# Design review: a minibinder for the mimivirus E2 enzyme L709

The target is the UBC core domain of the probable ubiquitin-conjugating enzyme E2 L709 from Acanthamoeba polyphaga mimivirus.

Target sequence: NVHKRVIKDINDGMKNLKQEFGIYLAPEEDDFYKVHFILQGPEGTPFEGGLYHGMIRLNNDHPFRPPNLHMITPSGRFEAEKYPISPNSRGICTTATSFHPESWTSMNNLETVLKGFVSLMCDPYDGGVGAVKSTDTQVKKLAQDSLTHIGNDLMVQKLF

The site spans the target's N-terminal helix, neighboring strands, an acidic loop and the C-terminal end of the domain. The binder has 64 residues in three helices.

Starting binder sequence: MTEREEAEELLDEAEMLDEEDKAKIRDHWDDALSNGEDSAEASKKFQLAVLRLNARKSFRAAIR

The predicted pose of the binder on its target:
């Protein structure tokens, strides 16, 4: 049953991503194929100390097609989208999102998607779709600003 | 495994929920069934309630 796999992936992601990566998941009440996350900026990057809200939109046939990954909190590296996210938006290009269906298998889940995104955040090279050119100083400023942005984020207040 | 057994496993895995939280979620599920709600739909709502409350408590504990 497709619903059972989505619930399992959310539960497994909640358990496994918190301790090691500082990532927290919450499904939307009205549509649990929309899975919100809060991500702590990885140590040793200019994102450190920041707190970022994003959303993963799963396809109705999850896990057979890859999801879309969206950032909402401005980061200086990834395009920030306003909630509600347009159904036409594909979000950020990674090997675990809809930009690379050839790399997706049904063994992927929310944990693998978000671990891959953390790896992308740690990569100093910047050239993918959804990337924004900013200096490390600008990214660090936005990391500081992100705490206020998260505090004013109505979806974060509702879900977390 | 039955729908109830699956849902109870999820509830047991929800590390941030205390016994009062669990009792309330079980009561809402039992009430839904007593009111004639579809069993599969009630189970889905139960599981989502568990996930959402655990997520809220997990995040709030982290930022304290």
């Amino acid at each position: 049953n497709v619903h059972k796999r989505v619930i399992k992936d959310i539960n497994d992601g909640m358990k496994n991503l918190k301790q090691e990566f500082g990532i927290y998941l919450a499904p939307e009440e009205d549509d649990f194929y929309k899975v919100h996350f809060i991500l702590q900026g990885p140590e040793g990057t200019p994102f450190e100390g920041g707190l970022y809200h994003g959303m993963i939109r799963l396809n109705n046939d999850h896990p057979f097609r890859p999801p879309n990954l969206h950032m909402i909190t401005p980061s200086g590296r990834f395009e920030a989208e306003k909630y509600p996210i347009s159904p036409n938006s594909r979000g950020i290009c990674t090997t675990a999102t809809s930009f690379h269906p050839e790399s997706w298998t049904s063994m992927n889940n929310l944990e693998t998607v978000l671990k891959g995104f953390v790896s992308l955040m740690c990569d100093p090279y910047d050239g993918g779709v959804g990337a924004v050119k900013s200096t490390d100083t600008q990214v660090k400023k936005l990391a500081q600003d992100s705490l206020t942005h998260i505090g004013n984020d109505l979806m974060v207040q509702k879900l977390f | 495994m039955t729908e109830r057994e699956e849902a109870e496993e999820l509830l047991d895995e929800a590390e941030m929920l205390d016994e009062e939280d669990k009792a309330k979620i079980r009561d809402h599920w039992d009430d839904a069934l007593s009111n004639g709600e579809d069993s599969a739909e009630a189970s889905k709502k139960f599981q989502l309630a568990v996930l959402r409350l655990n997520a809220r408590k997990s995040f709030r504990a982290a930022i304290r």

At the start, binder helix 1 makes polar contacts with target K4, N11 and K15. Helix 3 supplies most of the interface, covering target I7, I10, M14 and F32 and reaching a hydrophobic patch formed by target Y24, I38 and F160.

Each trial edits the incumbent, the best design so far. Every structure and every effect on binding described here comes from computation, not experiment.

## 1. L48→R

Versus the incumbent, L48→R is predicted to bind far worse. Binder L48, on helix 3, rests against target F32. Arginine keeps that contact and adds a hydrogen bond to the backbone of target E29, but binder K44 loses target F32, binder Q47 loses target I7, and binder E13 loses its salt bridge to target K15. A long, charged side chain probably suits this aromatic surface poorly, despite the acidic residues nearby. Leucine stays.

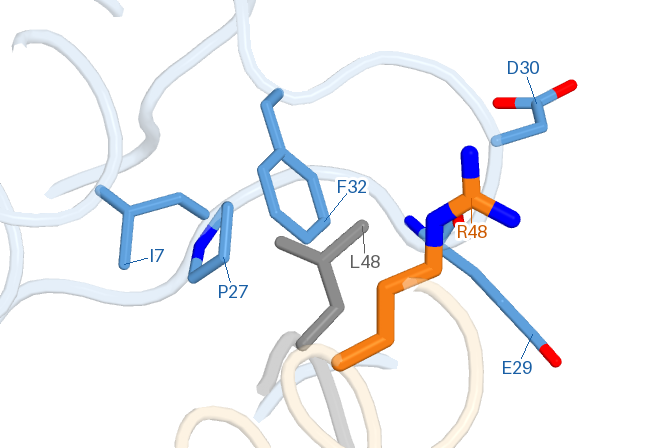
Binder L48→R near target I7, P27, E29, D30 and F32, with the old side chain in gray, the new one in orange and target residues in blue. These views use one predicted model apiece and draw its polar contacts as dashes; the discussion ignores those that don't recur across predictions.

## 2. R52→Y + S58→Q + A62→F

In comparison to the incumbent, the binder carrying R52→Y + S58→Q + A62→F shows a large loss of predicted affinity. All three sit on helix 3. Beforehand, binder R52 forms a salt bridge with target E29 and a hydrogen bond to the backbone of target P27, binder S58 grazes target K18 and Y24, and binder A62 lies against that tyrosine.

The edited binder cannot be placed reliably on the target, so its contacts are unknown. Lost polar bonds and added bulk are both plausible causes. The set is dropped.

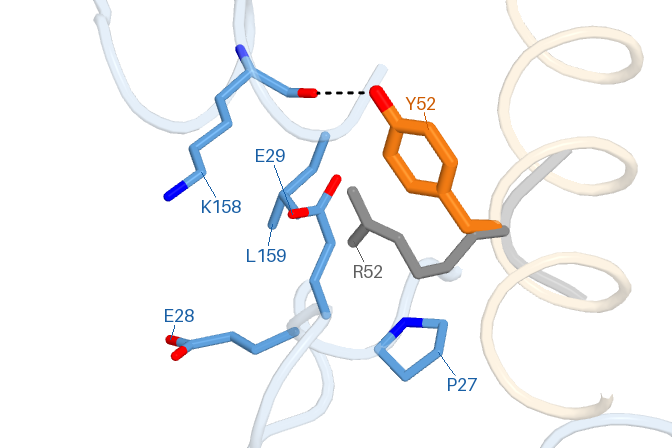
Binder R52→Y with target P27, E28, E29, K158 and L159.

## 3. K22→R

With K22→R, predicted binding improves slightly. The edit preserves a positive charge on binder helix 2, and neither side chain makes a lasting contact with the target, so the contacts do not explain the gain. The edit is carried forward.

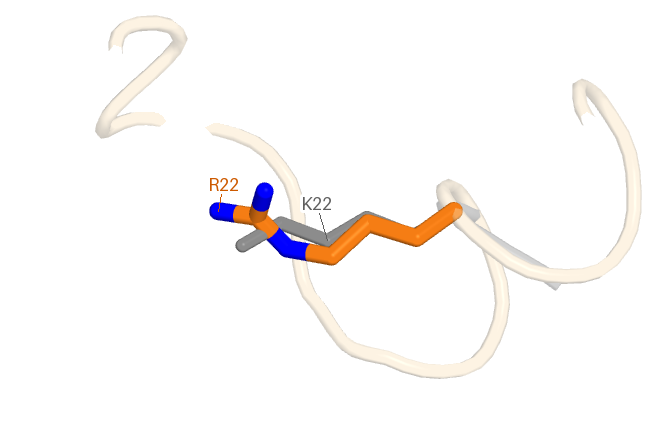
Binder K22→R, with no target residue close enough to be drawn.

## 4. E3→L + K45→N + R56→A

For the binder carrying E3→L + K45→N + R56→A, the modelled association is disfavored relative to the incumbent. Binder positions 3 (helix 1) and 45 (helix 3) have no stable target partner before or after. Further along helix 3, alanine at 56 still touches target F160 but cannot make the arginine's hydrogen bond to the backbone of target K158. That loss may matter, as may asparagine's weak helix preference, but the edits are not separated here. None is kept.

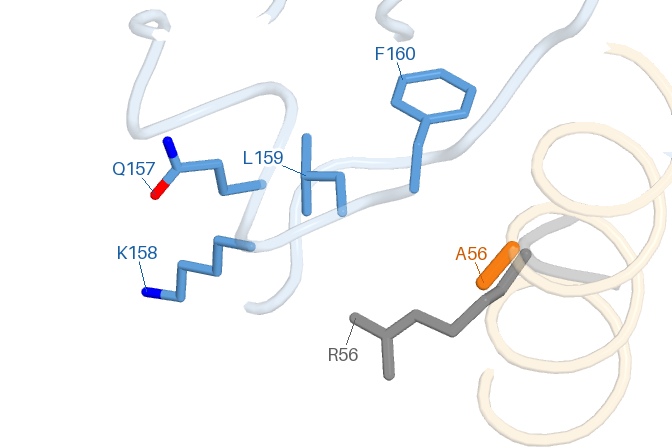
Binder R56→A beside target Q157, K158, L159 and F160.

## 5. F59→K + R60→Y

Following F59→K + R60→Y, the binder is expected to bind about as tightly as the incumbent. Near the end of helix 3, binder F59 covers target Y24, I38 and F160, and lysine abandons that patch. Tyrosine at binder position 60 takes it over and also reaches target V156, giving up the arginine's hydrogen bond to the backbone of target F160. This suggests that the patch wants an aromatic ring and can accept one from either position. The incumbent stands.

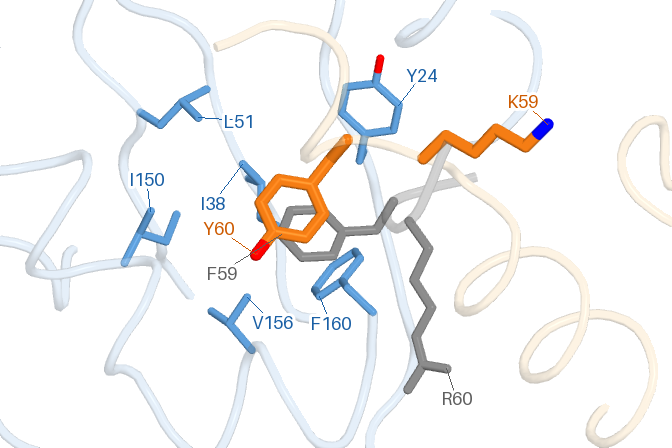
Binder F59→K + R60→Y, with the old binder laid onto the new pose, near target Y24, I38, V156 and F160.

## 6. A55→G + F59→Y

Versus the incumbent, A55→G + F59→Y is predicted to bind better. Binder A55, on helix 3, sits against target M14 and A26, whereas glycine only brushes target M14 and L25. Binder Y59 covers the same patch as the phenylalanine, and binder I63 gains contact with target Q40 and L51. Removing a methyl group may let the helix settle closer to the strands, though this trial cannot distinguish that from an effect of the new hydroxyl. Both edits are carried forward.

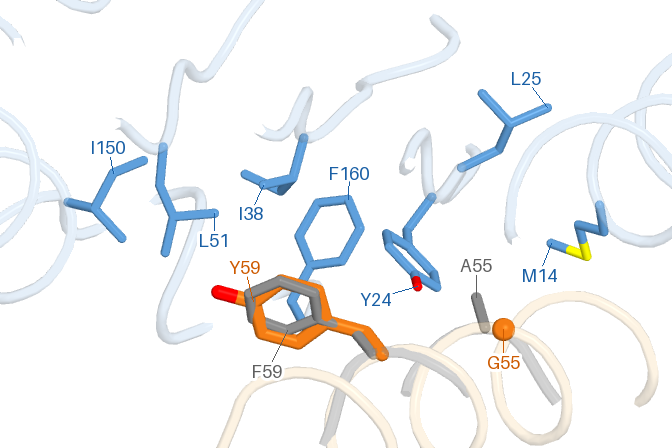
Binder A55→G + F59→Y among target M14, Y24, L25, I38 and F160.

## 7. Q47→N

In comparison to the incumbent, the binder carrying Q47→N shows a slight gain in predicted affinity. This helix 3 residue keeps its amide and its contact with target I7 while becoming one methylene shorter. Binder L51 now reaches target F32 and binder E6 leans on target K4, although binder R52 no longer lies against target E29. The shorter side chain may allow a snugger fit nearby. N47 joins the incumbent.

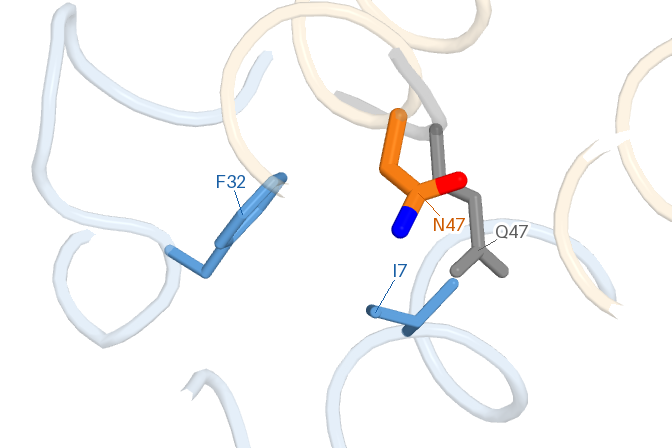
Binder Q47→N beside target I7 and F32.

## 8. E3→Y + L48→Y

With E3→Y + L48→Y, predicted binding holds about level. Binder position 3 still has no steady partner. Binder L48 by now touches target P27, E29 and F32, and tyrosine keeps these and adds target E28. Other contacts shift both ways, with target F32 gaining binder N47 but losing binder L51. Position 48 appears to tolerate uncharged bulk better than it does arginine. Neither edit is adopted.

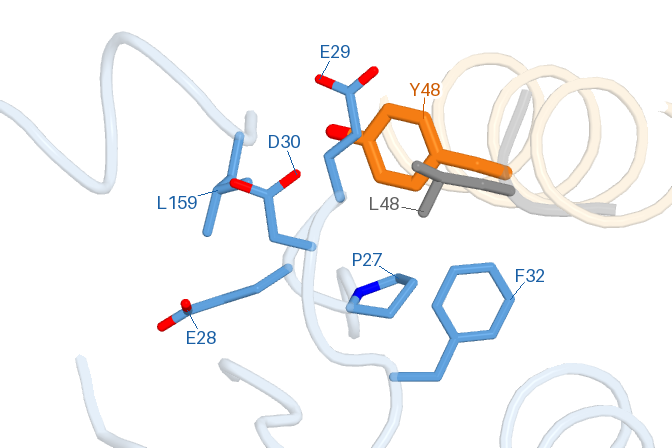
Binder L48→Y near target P27, E28, E29, D30 and F32.

## 9. I63→F

For the binder carrying I63→F, the computed association is on par with the incumbent. At the end of helix 3, binder I63 meets target Q40 and L51, and the larger ring extends to target Y24 as well. Elsewhere, a salt bridge from binder E15 to target K18 appears as the one from binder E13 to target K15 disappears. Extra hydrophobic surface at this edge seems to offer little, and isoleucine stays.

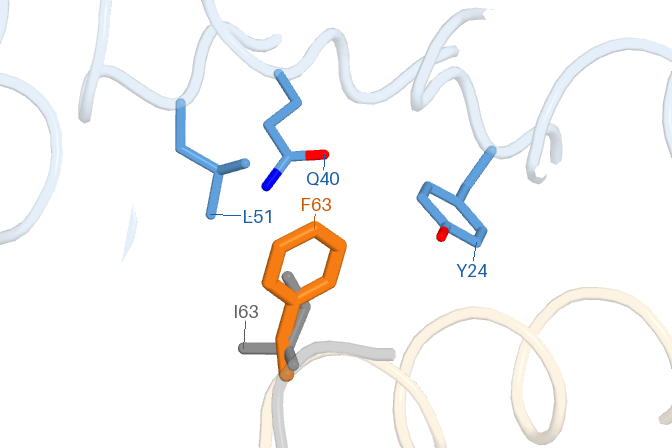
Binder I63→F with target Y24, Q40 and L51.

## 10. E3→L + R56→A + S58→A

Following E3→L + R56→A + S58→A, the binder is expected to bind slightly more tightly. Binder L3 makes no persistent contact, and binder A58 skims target K18 and Y24 as the serine does. Binder A56 again keeps target F160 and forfeits the hydrogen bond to target K158, so that bond appears dispensable.

Two of these edits also occur in trial 4. The different result may reflect keeping binder K45, adding a helix-favoring alanine at 58, or the edits adopted in between. All three are carried forward.

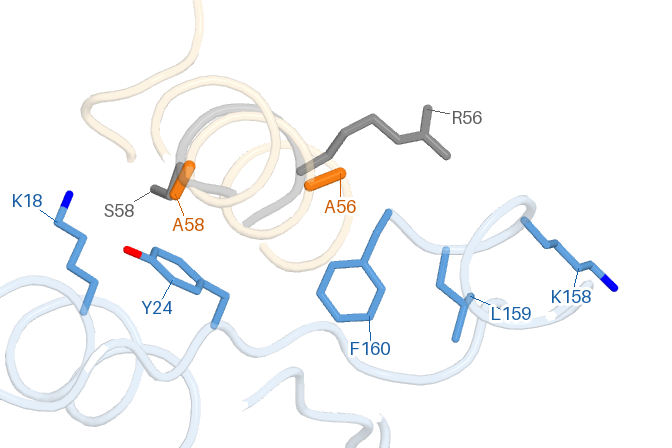
Binder R56→A + S58→A with target K18, Y24, K158, L159 and F160.

## 11. E15→W + N47→S + L51→T

Versus the incumbent, E15→W + N47→S + L51→T is predicted to bind worse. Binder L51, central to the helix 3 interface, touches target I10, N11, M14, P27 and F32, of which threonine retains only I10 and P27. Serine at binder position 47 keeps target F32 but loses target I7.

In a binder loop, W15 reaches target M14 and K15 where glutamate has no steady partner, yet binder helix 1 loses contacts with target K4 and N11. Making the central leucine smaller and more polar is a likely cost, though it is not tested alone. The set is dropped.

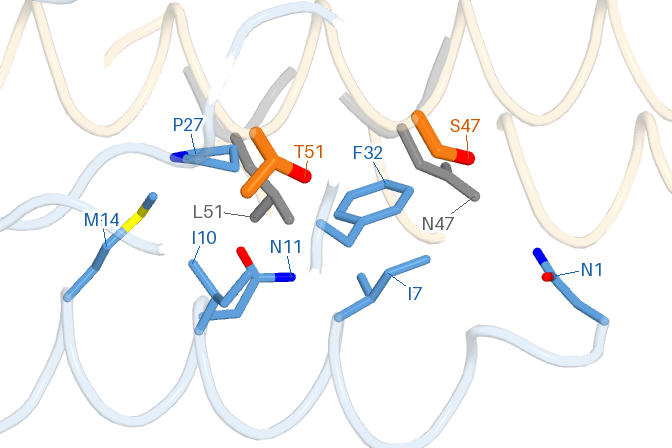
Binder N47→S + L51→T among target I7, I10, N11, M14, P27 and F32.

## 12. E13→Q + S34→A + D38→P

In comparison to the incumbent, the binder carrying E13→Q + S34→A + D38→P shows essentially no change in predicted affinity. On binder helix 1, glutamine keeps the hydrogen bond to target N11 but, being neutral, loses the salt bridge to target K15. Binder positions 34 (helix 2) and 38 (a loop) stay off the interface. New contacts from binder L3 and E6 to target N1 may compensate, or the bridge may be worth little. The incumbent is unchanged.

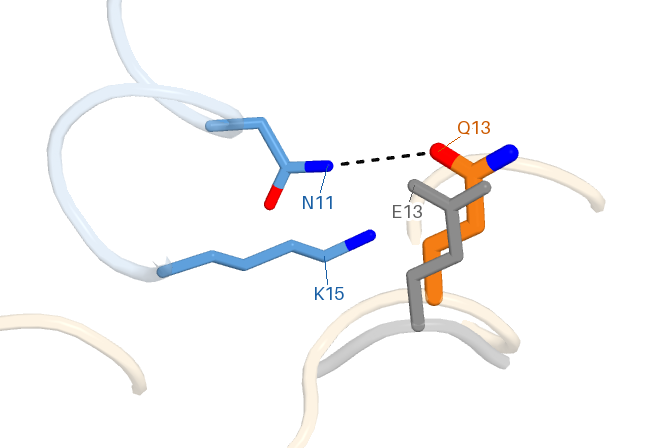
Binder E13→Q beside target N11 and K15.

## 13. D12→M + E13→Q

With D12→M + E13→Q, modelled binding stays about the same. Binder position 12, on helix 1, does not engage the target steadily as either residue. Binder Q13 again holds target N11 and releases target K15, this time without new contacts elsewhere, which supports the idea that the salt bridge adds little. Neither edit is kept.

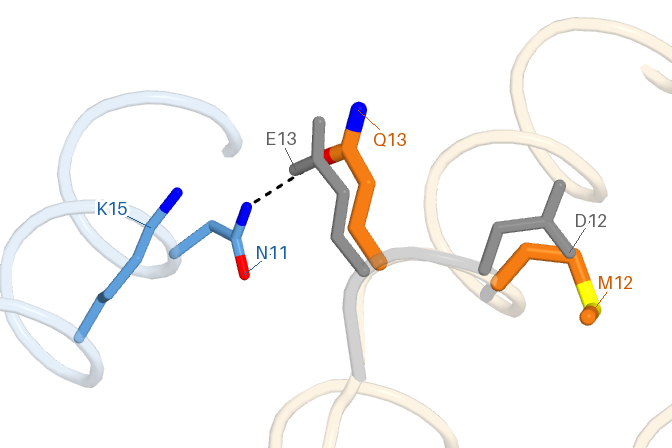
Binder D12→M + E13→Q with target N11 and K15.

## 14. A56→Y

For the binder carrying A56→Y, the predicted association is disfavored relative to the incumbent. Tyrosine touches target F160, as alanine does, and finds no further partner. Along helix 3, binder N47 loses target F32 and binder L48 loses target D30, while binder K44 and I63 gain contacts. A rigid ring beside the target's C-terminal end may shift the helix in a way that small alanine or flexible arginine does not. Alanine stays.

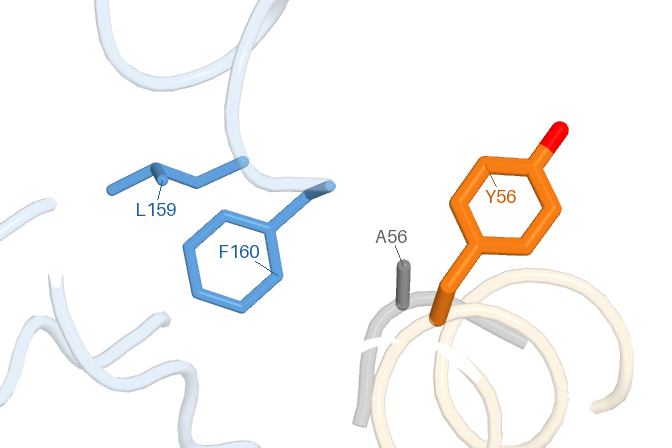
Binder A56→Y beside target L159 and F160.

## 15. Y59→I

Following Y59→I, the binder is expected to bind far less tightly. Isoleucine touches target Y24, I38 and F160 just as tyrosine does, while binder I63 loses target Q40, so the contacts alone hardly explain the size of the drop. A short, branched side chain probably cannot match a flat ring against the target's aromatic residues. Unlike in trial 5, no ring at binder position 60 can stand in. Tyrosine is retained.

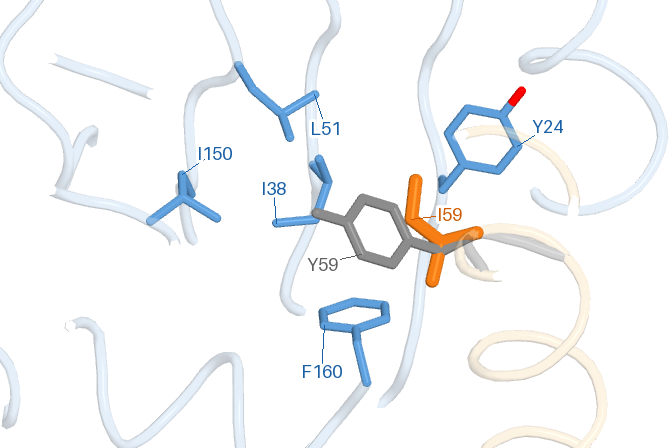
Binder Y59→I among target Y24, I38, L51, I150 and F160.

## 16. E13→Q + S43→A

Versus the incumbent, E13→Q + S43→A is predicted to bind better. Binder Q13 again keeps the hydrogen bond to target N11 without the bridge to target K15. Binder position 43, on helix 3, has no lasting target contact in either form, but binder L3 gains target N1 and binder L51 gains target I7.

Since the other sets containing E13→Q come out level, helix stabilization by A43 is a reasonable inference, although that edit is never tested alone. Both edits are carried forward.

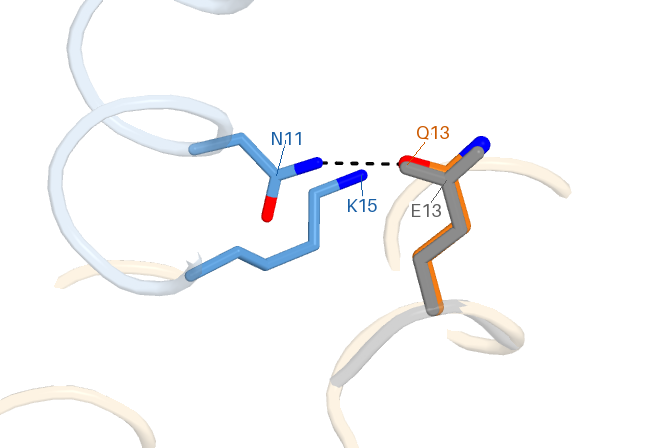
Binder E13→Q near target N11 and K15.

## 17. Y59→F

In comparison to the incumbent, the binder carrying Y59→F shows about the same predicted affinity. Phenylalanine keeps target Y24, I38 and F160 and also touches target L51. The ring therefore seems to matter more than the hydroxyl. This indirectly points to A55→G as the useful edit in trial 6, though the surrounding sequence now differs. Tyrosine stays.

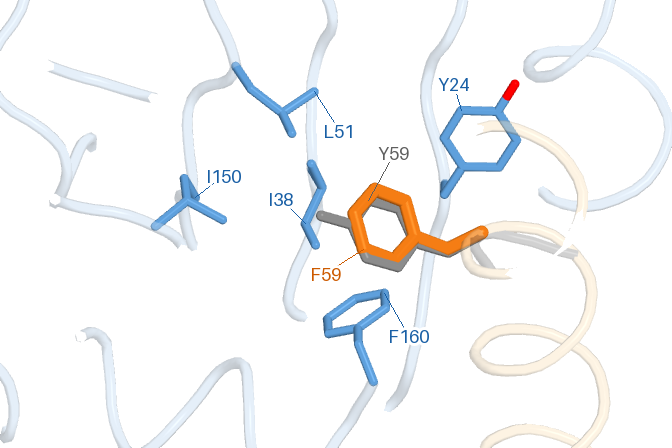
Binder Y59→F among target Y24, I38, L51, I150 and F160.

## The resulting design

The best design is the incumbent from trial 16, carrying E3→L + E13→Q + K22→R + S43→A + Q47→N + A55→G + R56→A + S58→A + F59→Y. It is predicted to bind far better than the start, and its interface is modelled with confidence.

Final binder sequence: MTLREEAEELLDQAEMLDEEDRAKIRDHWDDALSNGEDSAEAAKKFNLAVLRLNGAKAYRAAIR

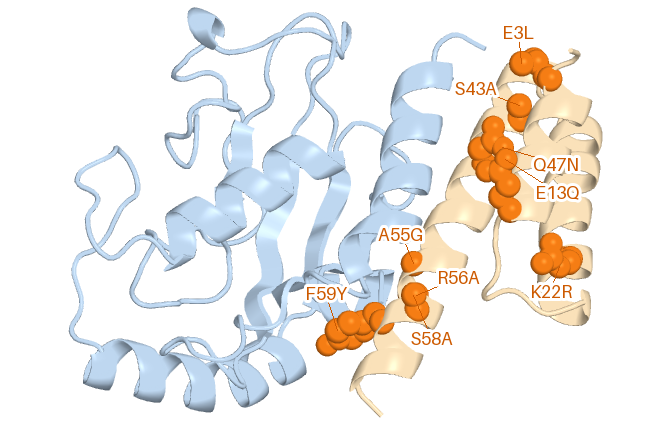
The whole final complex, with the target in pale blue, the binder in pale orange and side chains that differ from the start as orange spheres.

## What this target wants from a binder

The predictions favor a helix with two hydrophobic anchors. One is built on binder L51, which spans the target's N-terminal helix and target P27 and F32, supported by a compact amide at binder position 47 and leucine or tyrosine at 48. The other is tyrosine or phenylalanine at binder position 59, against target Y24, I38 and F160. Between them, small residues at binder positions 55, 56 and 58 are favored, though only as parts of combined edits.

Polar contacts border these anchors in the best model. Binder E6 pairs with target K4, binder Q13 hydrogen-bonds to target N11 without needing a charge, and binder R52 and R60 bond to the backbone of target L159 and F160.

On the binder, the predictions argue against arginine at 48, tyrosine at 56, and removing the ring at 59 without a neighboring replacement. Less certainly, because the edits come in groups, they also disfavor shrinking 47 and 51 to small polar residues, or replacing R52 with tyrosine while enlarging 58 and 62.